Biochemist: This site on an archaeal DUF5611 domain-containing protein mixes greasy and aromatic side chains with lysines and arginines. How can a nanobody cover the nonpolar surface while accommodating all that charge?

The target sequence is MREYPIKKNHRIDDEMLHSLMKEIFGNVSREGDFLVSSYGSLDVIRVKFSGKNLLVETSSNNKKELYQETISRYNNFIERATGYSAKERKKLLTKI

The starting nanobody, numbered sequentially rather than by an antibody scheme, is QVQLQESGGGLVQPGGSLRLSCAASGLTVSDYNMGWFRQAPGKEREFVAMILKLFDIIDYADSVKGRFTISRDNGKNTVYLQMDSLKPEDTAVYYCAANENEDKLLYRPRDVDSWGQGTQVTVSS

Backbone model:
């Protein structure tokens, strides 16, 4: 399970997250507190809010030919859901 | 600054085993895509193994699949390559590799942001 900080002042609620997952992964369903999608090399992408963070859990299917496309889609999802690009998240990690 | 320090190379007979270590500083191995490449004399660096930051994905070159195992120890900030059933064609300088960009895979030398200095593995018949 990975935890991603949501950028201060980035507005995202449950319905926006649902719509985003449907747009990016092409499917979404609800399982309890989680929104769940599948895409490419990922059989499961489970997402919920946790305070100021987004919690994400994944399960891979090892379809190696889909890794690059899946990673690109996943990272695009995280950027749009949190308001932080991958570069911005990396910058946060190196500020110590 | 990022530094990758390989160790564990040496001379071994065919069928033998070696374990390579890559101790990292200036990066946290769990936050990066990590891998191993090798270069035999007169050849280009070639992919051996990777362990991706995302999705717990591990992959190997076909030539080493089933014989080599990549792993990561977050407590020691170290990546390992366990090499079993070594063959003369495994003889090469082995390089630890990392990239910072989680949008990339780690199959090609041009995808690598940081290299180690290399450690020699020699499998003599």
């Amino acid at each position: 399970m990975r935890e991603y900080p949501i950028k201060k002042n980035h507005r995202i609620d449950d319905e926006m997250l649902h719509s985003l997952m449907k747009e990016i992964f092409g499917n979404v369903s609800r399982e309890g507190d989680f929104l769940v999608s599948s895409y490419g090399s990922l059989d499961v992408i489970r997402v919920k809010f946790s305070g100021k963070n987004l919690l994400v859990e994944t399960s891979s299917n090892n379809k190696k030919e889909l890794y690059q496309e899946t990673i690109s889609r996943y990272n695009n999802f995280i950027e749009r859901a949190t308001g932080y690009s991958a570069k911005e998240r990396k910058k946060l990690l190196t500020k110590i | 600054q990022v530094q990758l320090q390989e160790s564990g190379g040496g001379l071994v007979q065919p069928g033998g085993s070696l374990r390579l270590s890559c101790a990292a500083s200036g990066l946290t191995v769990s936050d990066y895509n990590m891998g191993w490449f090798r270069q035999a004399p007169g050849k280009e660096r070639e992919f051996v193994a990777m362990i991706l930051k995302l999705f717990d994905i591990i992959d190997y070159a076909d030539s080493v699949k089933g014989r080599f195992t990549i792993s990561r120890d977050n407590g020691k900030n170290t990546v390992y390559l366990q090499m079993d059933s070594l063959k003369p064609e495994d003889t090469a300088v082995y390089y630890c590799a990392a990239n910072e960009n989680e949008d990339k895979l780690l199959y090609r030398p041009r995808d690598v942001d940081s290299w180690g200095q290399g450690t020699q593995v020699t499998v003599s018949s």

Structural biologist: It approaches mainly through CDR2 and CDR3. Each effect comes from a model of the complex, so structures and outcomes alike are computed, not measured.

Biochemist: The first step changes the binder's L to N at position 52, D to T at position 59 and E to R at position 102. What happens?

Structural biologist: Predicted binding is weaker. D59 and E102 originally form salt bridges with the target's K64 and R89. Removing both acids may hurt, but the mutant has no reliable pose, and no single mutation can be blamed.

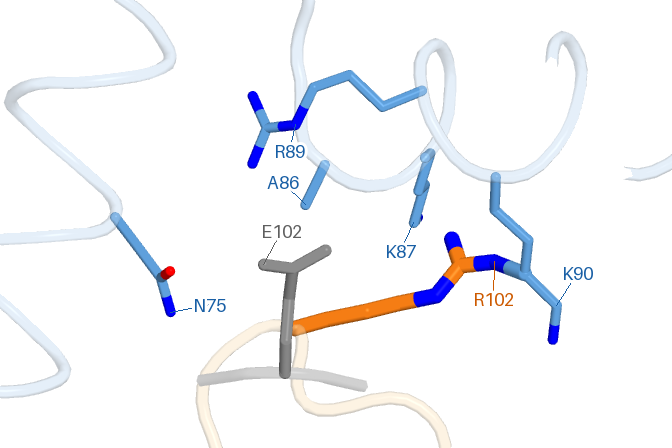
E to R at position 102, with the old side chain gray, the new one orange and target N75, A86, K87, R89 and K90 blue. The close-ups each come from a single predicted structure, whose polar contacts are dashed; the text counts only contacts that most of the models share.

Biochemist: What about K to R at position 53, L to I at position 105 and Y to N at position 107?

Structural biologist: Predicted binding is about the same. R53 keeps the backbone hydrogen bond to the target's R2. In CDR3, I105 trades packing on target Y67, Q68 and I71 for a backbone hydrogen bond to Q68, while N107 loses a glancing contact.

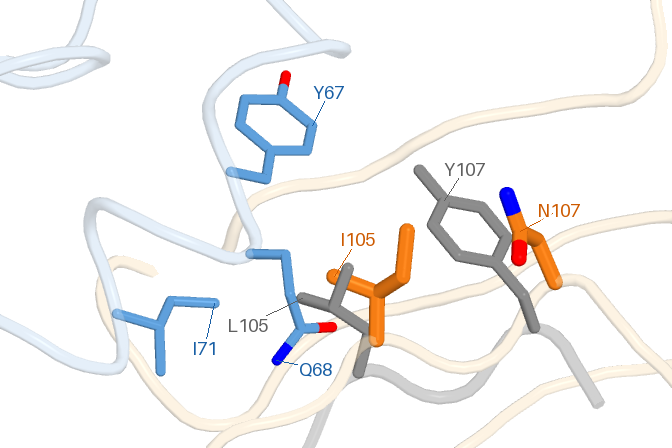
L to I at position 105 and Y to N at position 107, with target Y67, Q68 and I71.

Biochemist: And D to I at position 31, in CDR1?

Structural biologist: Predicted binding hardly moves. Isoleucine rests against the target's L93, which aspartate only grazes, but this brings no clear benefit. The starting design remains the current lead.

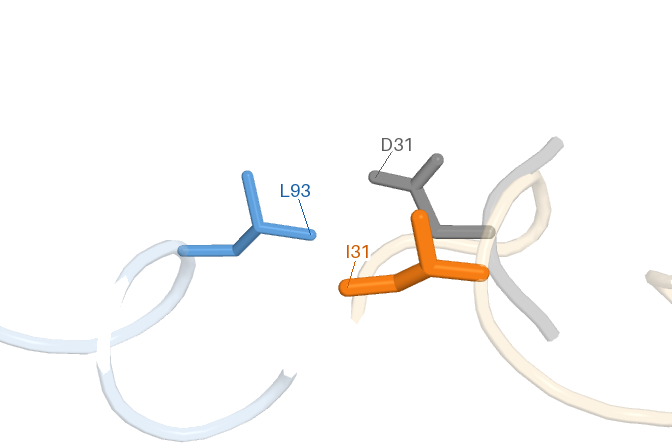
D to I at position 31, with target L93.

Biochemist: How does L to W at position 54 fare?

Structural biologist: It gives weaker predicted binding. This CDR2 leucine lies against the target's R2 and Y74. Tryptophan may be too bulky there, though its pose is too uncertain to tell.

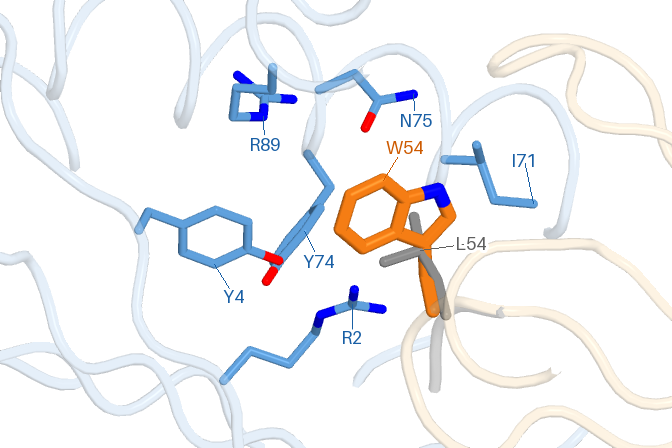
L to W at position 54, with target R2, Y4 and Y74.

Biochemist: Take K to Y at position 53, E to D at position 102 and R to D at position 108.

Structural biologist: Predicted binding is stronger, and this becomes the current lead. The pose shifts. Y53 keeps its backbone bond to the target's R2 and adds packing on R2 and K90. The shorter D102 pairs with target K90 instead of R89, while D108 makes no lasting contact. Less positive charge plausibly suits this basic surface, but the three mutations cannot be separated.

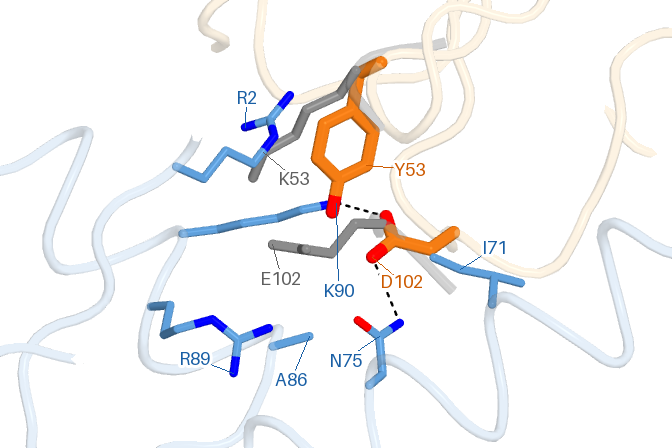
E to D at position 102 and K to Y at position 53, with target R2, N75, R89 and K90.

Biochemist: On that background, what does I to T at position 57 do?

Structural biologist: It weakens predicted binding. Isoleucine in CDR2 covers the target's K64 and Y67. Threonine keeps Y67 and hydrogen-bonds to target N62, which apparently cannot repay the lost nonpolar coverage.

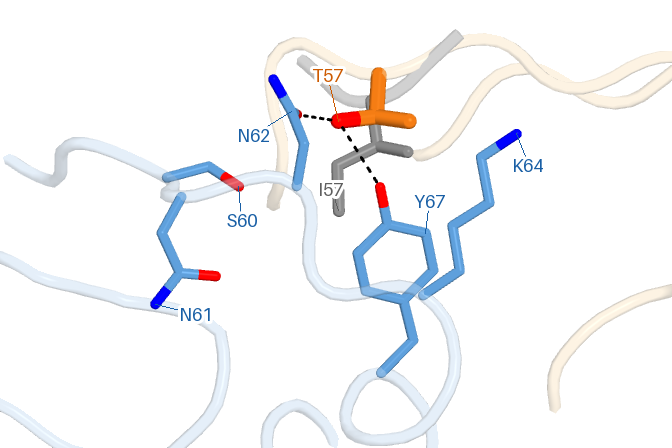
I to T at position 57, with target N62, K64 and Y67.

Biochemist: And next door, D to G at position 56?

Structural biologist: Predicted binding is essentially unchanged. Neither residue holds a steady contact with the target, so the acid seems dispensable here. The current lead keeps D56.

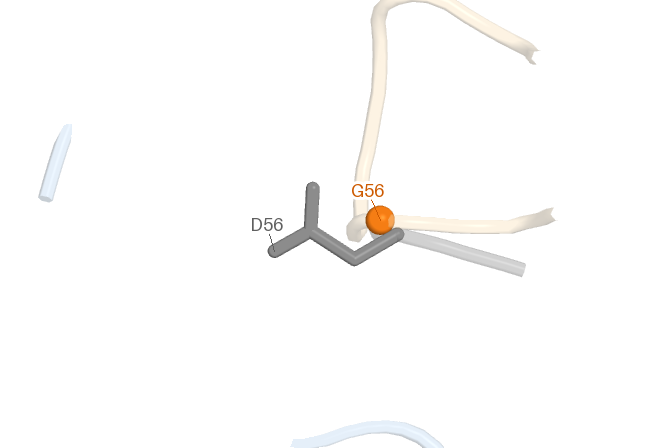
D to G at position 56, with no target residue close enough to draw.

Biochemist: What comes of L to M at position 105?

Structural biologist: Weaker predicted binding. Leucine touches the target's Y67 and Q68, methionine only Y67, and the binder's D102 loses its hydrogen bond to target N75. Since isoleucine is tolerated in the earlier combination, a branched side chain may fit better.

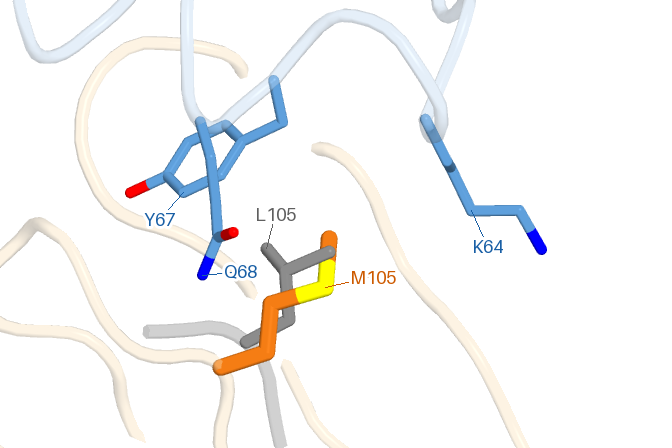
L to M at position 105, with target K64, Y67 and Q68.

Biochemist: And Y to Q at position 53?

Structural biologist: Predicted binding stays about level. Glutamine gives up packing on the target's R2 and K90, but retains the backbone bond to R2 and adds another hydrogen bond to it. The ring seems optional, though the current lead keeps it.

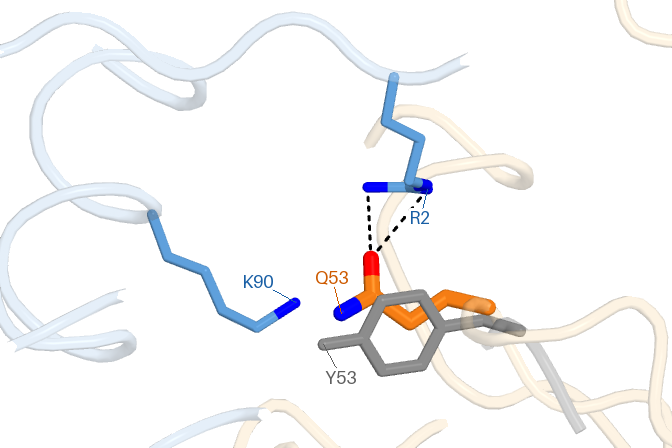
Y to Q at position 53, with target R2 and K90.

Biochemist: The next step is N to D at position 101.

Structural biologist: Predicted binding is much stronger, making this the current lead. Asparagine has no steady partner, whereas the similarly sized aspartate forms a salt bridge with the target's K87. The pose also shifts, and the binder's Y53 gains a hydrogen bond to target R2, so the benefit may extend beyond one ion pair.

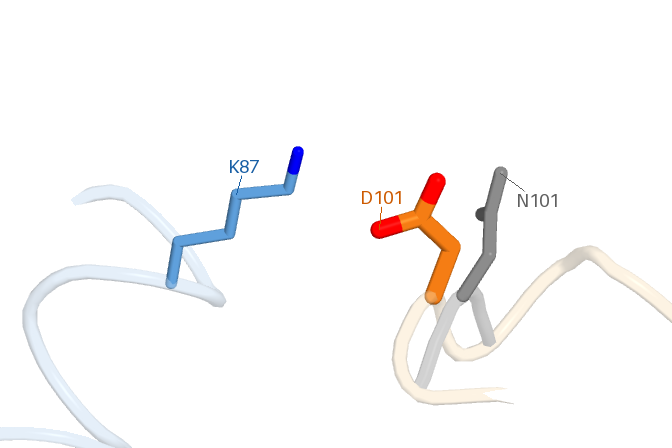
N to D at position 101, with target K87.

Biochemist: What about Y to L at position 107?

Structural biologist: Predicted binding becomes much weaker. Tyrosine only brushes the target's K64 and Y67, too little to explain that. The binder's D101 loses its salt bridge, so the ring might support CDR3 in this pose, although asparagine is tolerated in the earlier combination.

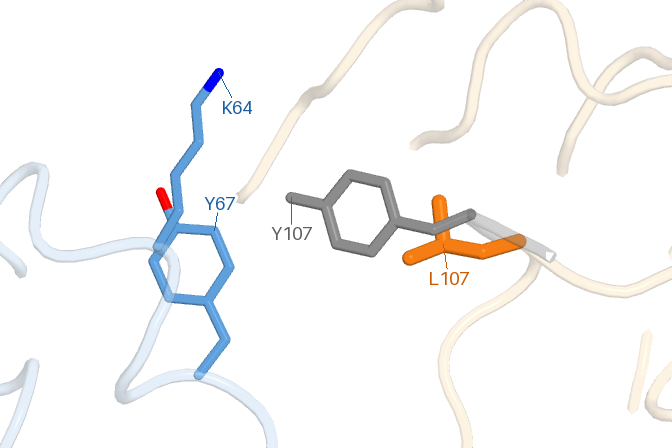
Y to L at position 107, with target K64 and Y67.

Biochemist: Consider L to F at position 52, L to T at position 54 and F to Y at position 55.

Structural biologist: Together they leave predicted binding far weaker. F52 gains packing on the target's I71, but T54 no longer lies against target R2. Y55 brings a hydroxyl into phenylalanine's largely nonpolar seat, bonding to the backbone of I71. The pose shifts and CDR3 loses its links to target K87 and N75, with no single culprit identifiable.

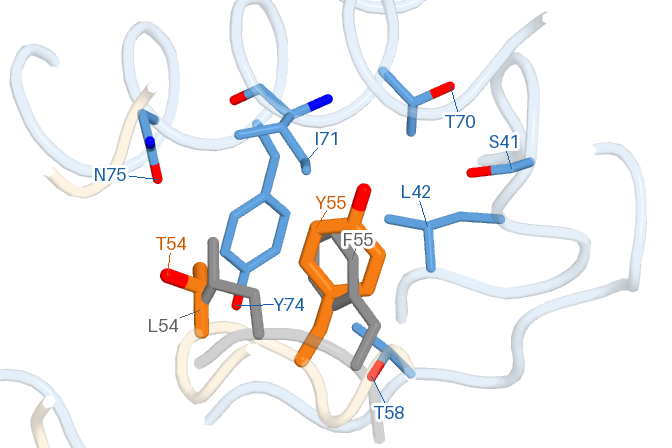
F to Y at position 55 and L to T at position 54, with target L42, T58, I71 and Y74.

Biochemist: And E to K at position 100, in CDR3?

Structural biologist: Much weaker binding is predicted. The backbone hydrogen bond to the target's K90 survives, but a positive side chain now sits near that lysine. Repulsion is a plausible cause, and CDR2 also loses contacts with target R2 and S60.

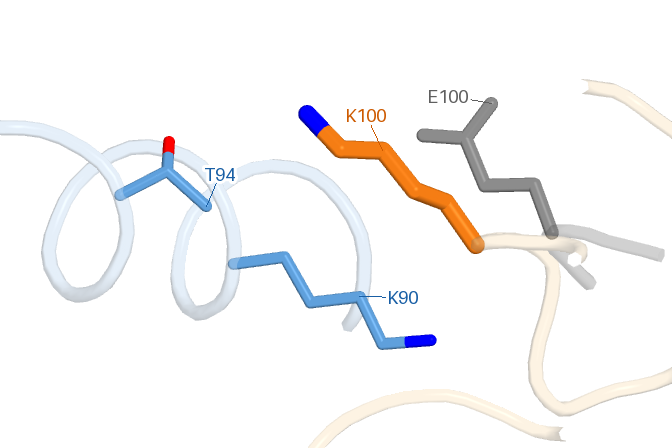
E to K at position 100, with target K90 and T94.

Biochemist: How about D to Y at position 59?

Structural biologist: Predicted binding is far weaker. Tyrosine cannot reproduce this CDR2 aspartate's salt bridge with the target's K64, a likely reason, though the model finds no dependable pose.

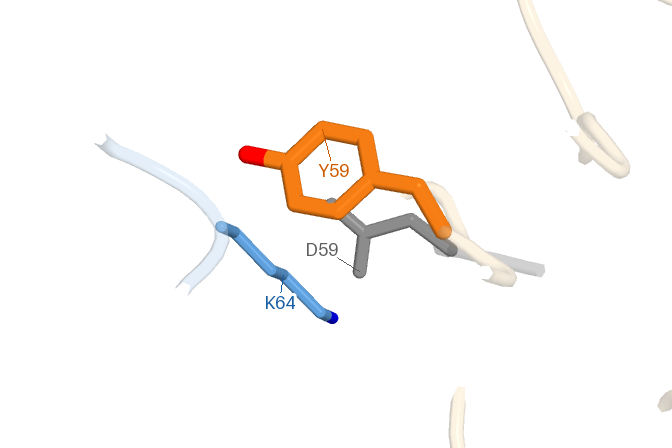
D to Y at position 59, with target K64.

Biochemist: What does D to I at position 31 do in the current lead?

Structural biologist: This time predicted binding is stronger, and the mutation is carried forward. Isoleucine keeps the backbone bond to the target's K90 and adds packing on K90 and T94, although the binder's D101 loses its salt bridge. The changed pose probably gives isoleucine a better seat than it has in the starting design.

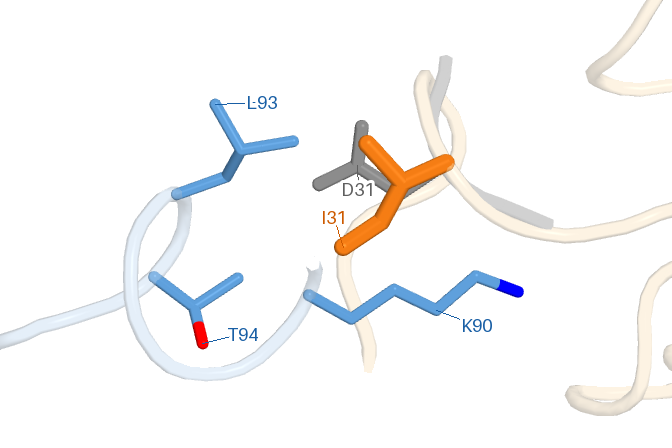
D to I at position 31, with target K90, L93 and T94.

Biochemist: Now take L to Y at position 52, D to T at position 102 and D to T at position 103.

Structural biologist: The result is much weaker predicted binding. Y52 gains contacts with the target's I71 and N75, but T102 loses the bonds to target N75 and K90, and T103 stops packing on target I71 and S72. Losing two acids may be costly, though the bulkier Y52 could contribute.

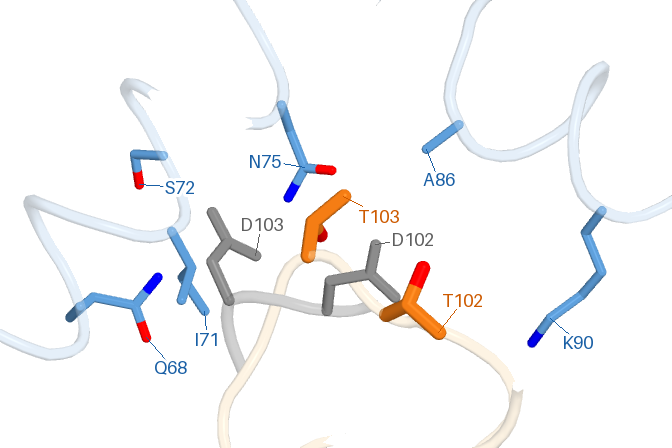
D to T at position 103 and D to T at position 102, with target Q68, I71, S72, N75 and K90.

Biochemist: And F to R at position 55?

Structural biologist: Predicted binding weakens sharply. Phenylalanine nestles among the target's L42, T58, I71 and Y74. Arginine abandons them and merely grazes target M1 as the pose shifts, presumably because that greasy hollow cannot accommodate a charge.

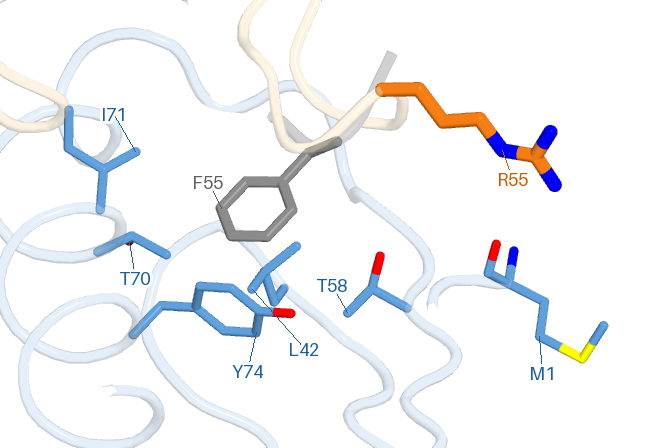
F to R at position 55, with target L42, T58, I71 and Y74.

Biochemist: What about D to Y at position 59, now with I31 present?

Structural biologist: Again, predicted binding is far weaker. Here tyrosine touches and hydrogen-bonds to the target's K64, but the salt bridge is gone, suggesting that a neutral contact cannot replace the charge.

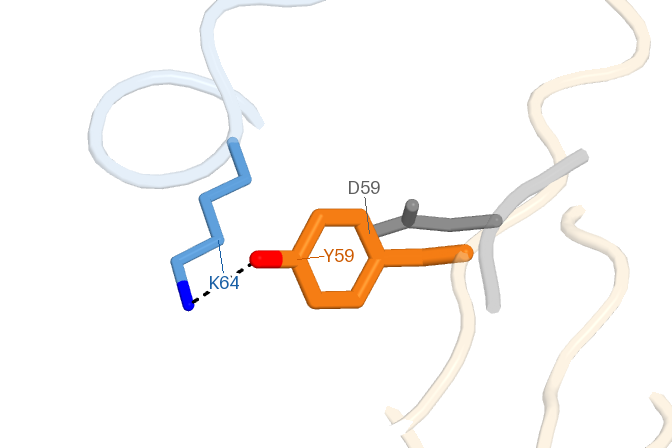
D to Y at position 59, with target K64.

Biochemist: Which design comes out best overall?

Structural biologist: The one carrying I31, Y53, D101, D102 and D108. Its predicted binding is much stronger than at the start, and its interface is modelled with confidence.

Its sequence is QVQLQESGGGLVQPGGSLRLSCAASGLTVSIYNMGWFRQAPGKEREFVAMILYLFDIIDYADSVKGRFTISRDNGKNTVYLQMDSLKPEDTAVYYCAANEDDDKLLYDPRDVDSWGQGTQVTVSS

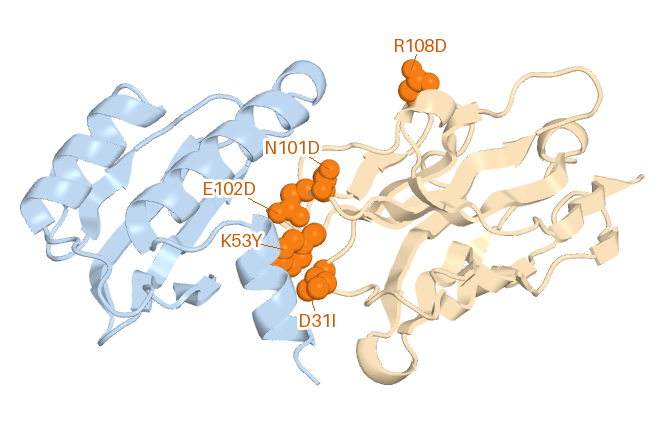
The final complex, with the target pale blue, the binder pale orange and side chains that differ from the start as orange spheres.

Biochemist: So what does this target want from a binder?

Structural biologist: The predictions favor a nonpolar core with acids around it. The binder's F55 fills the hollow by target L42, I71 and Y74, supported by L54, while I57 and L105 cover target Y67. I31 adds packing on target K90 and T94 in the final pose, and position 53 holds target R2 with either tyrosine or glutamine.

Among the binder's acids, D59 pairs with target K64 and D102 with target K90. E100 and D101 are also favored, though neither keeps a salt bridge in the final model. The predictions argue against positive charge at positions 55 or 100, tryptophan at 54, smaller polar replacements at 57, and losing the acid at 59. They also favor keeping Y107, despite how little it touches the target.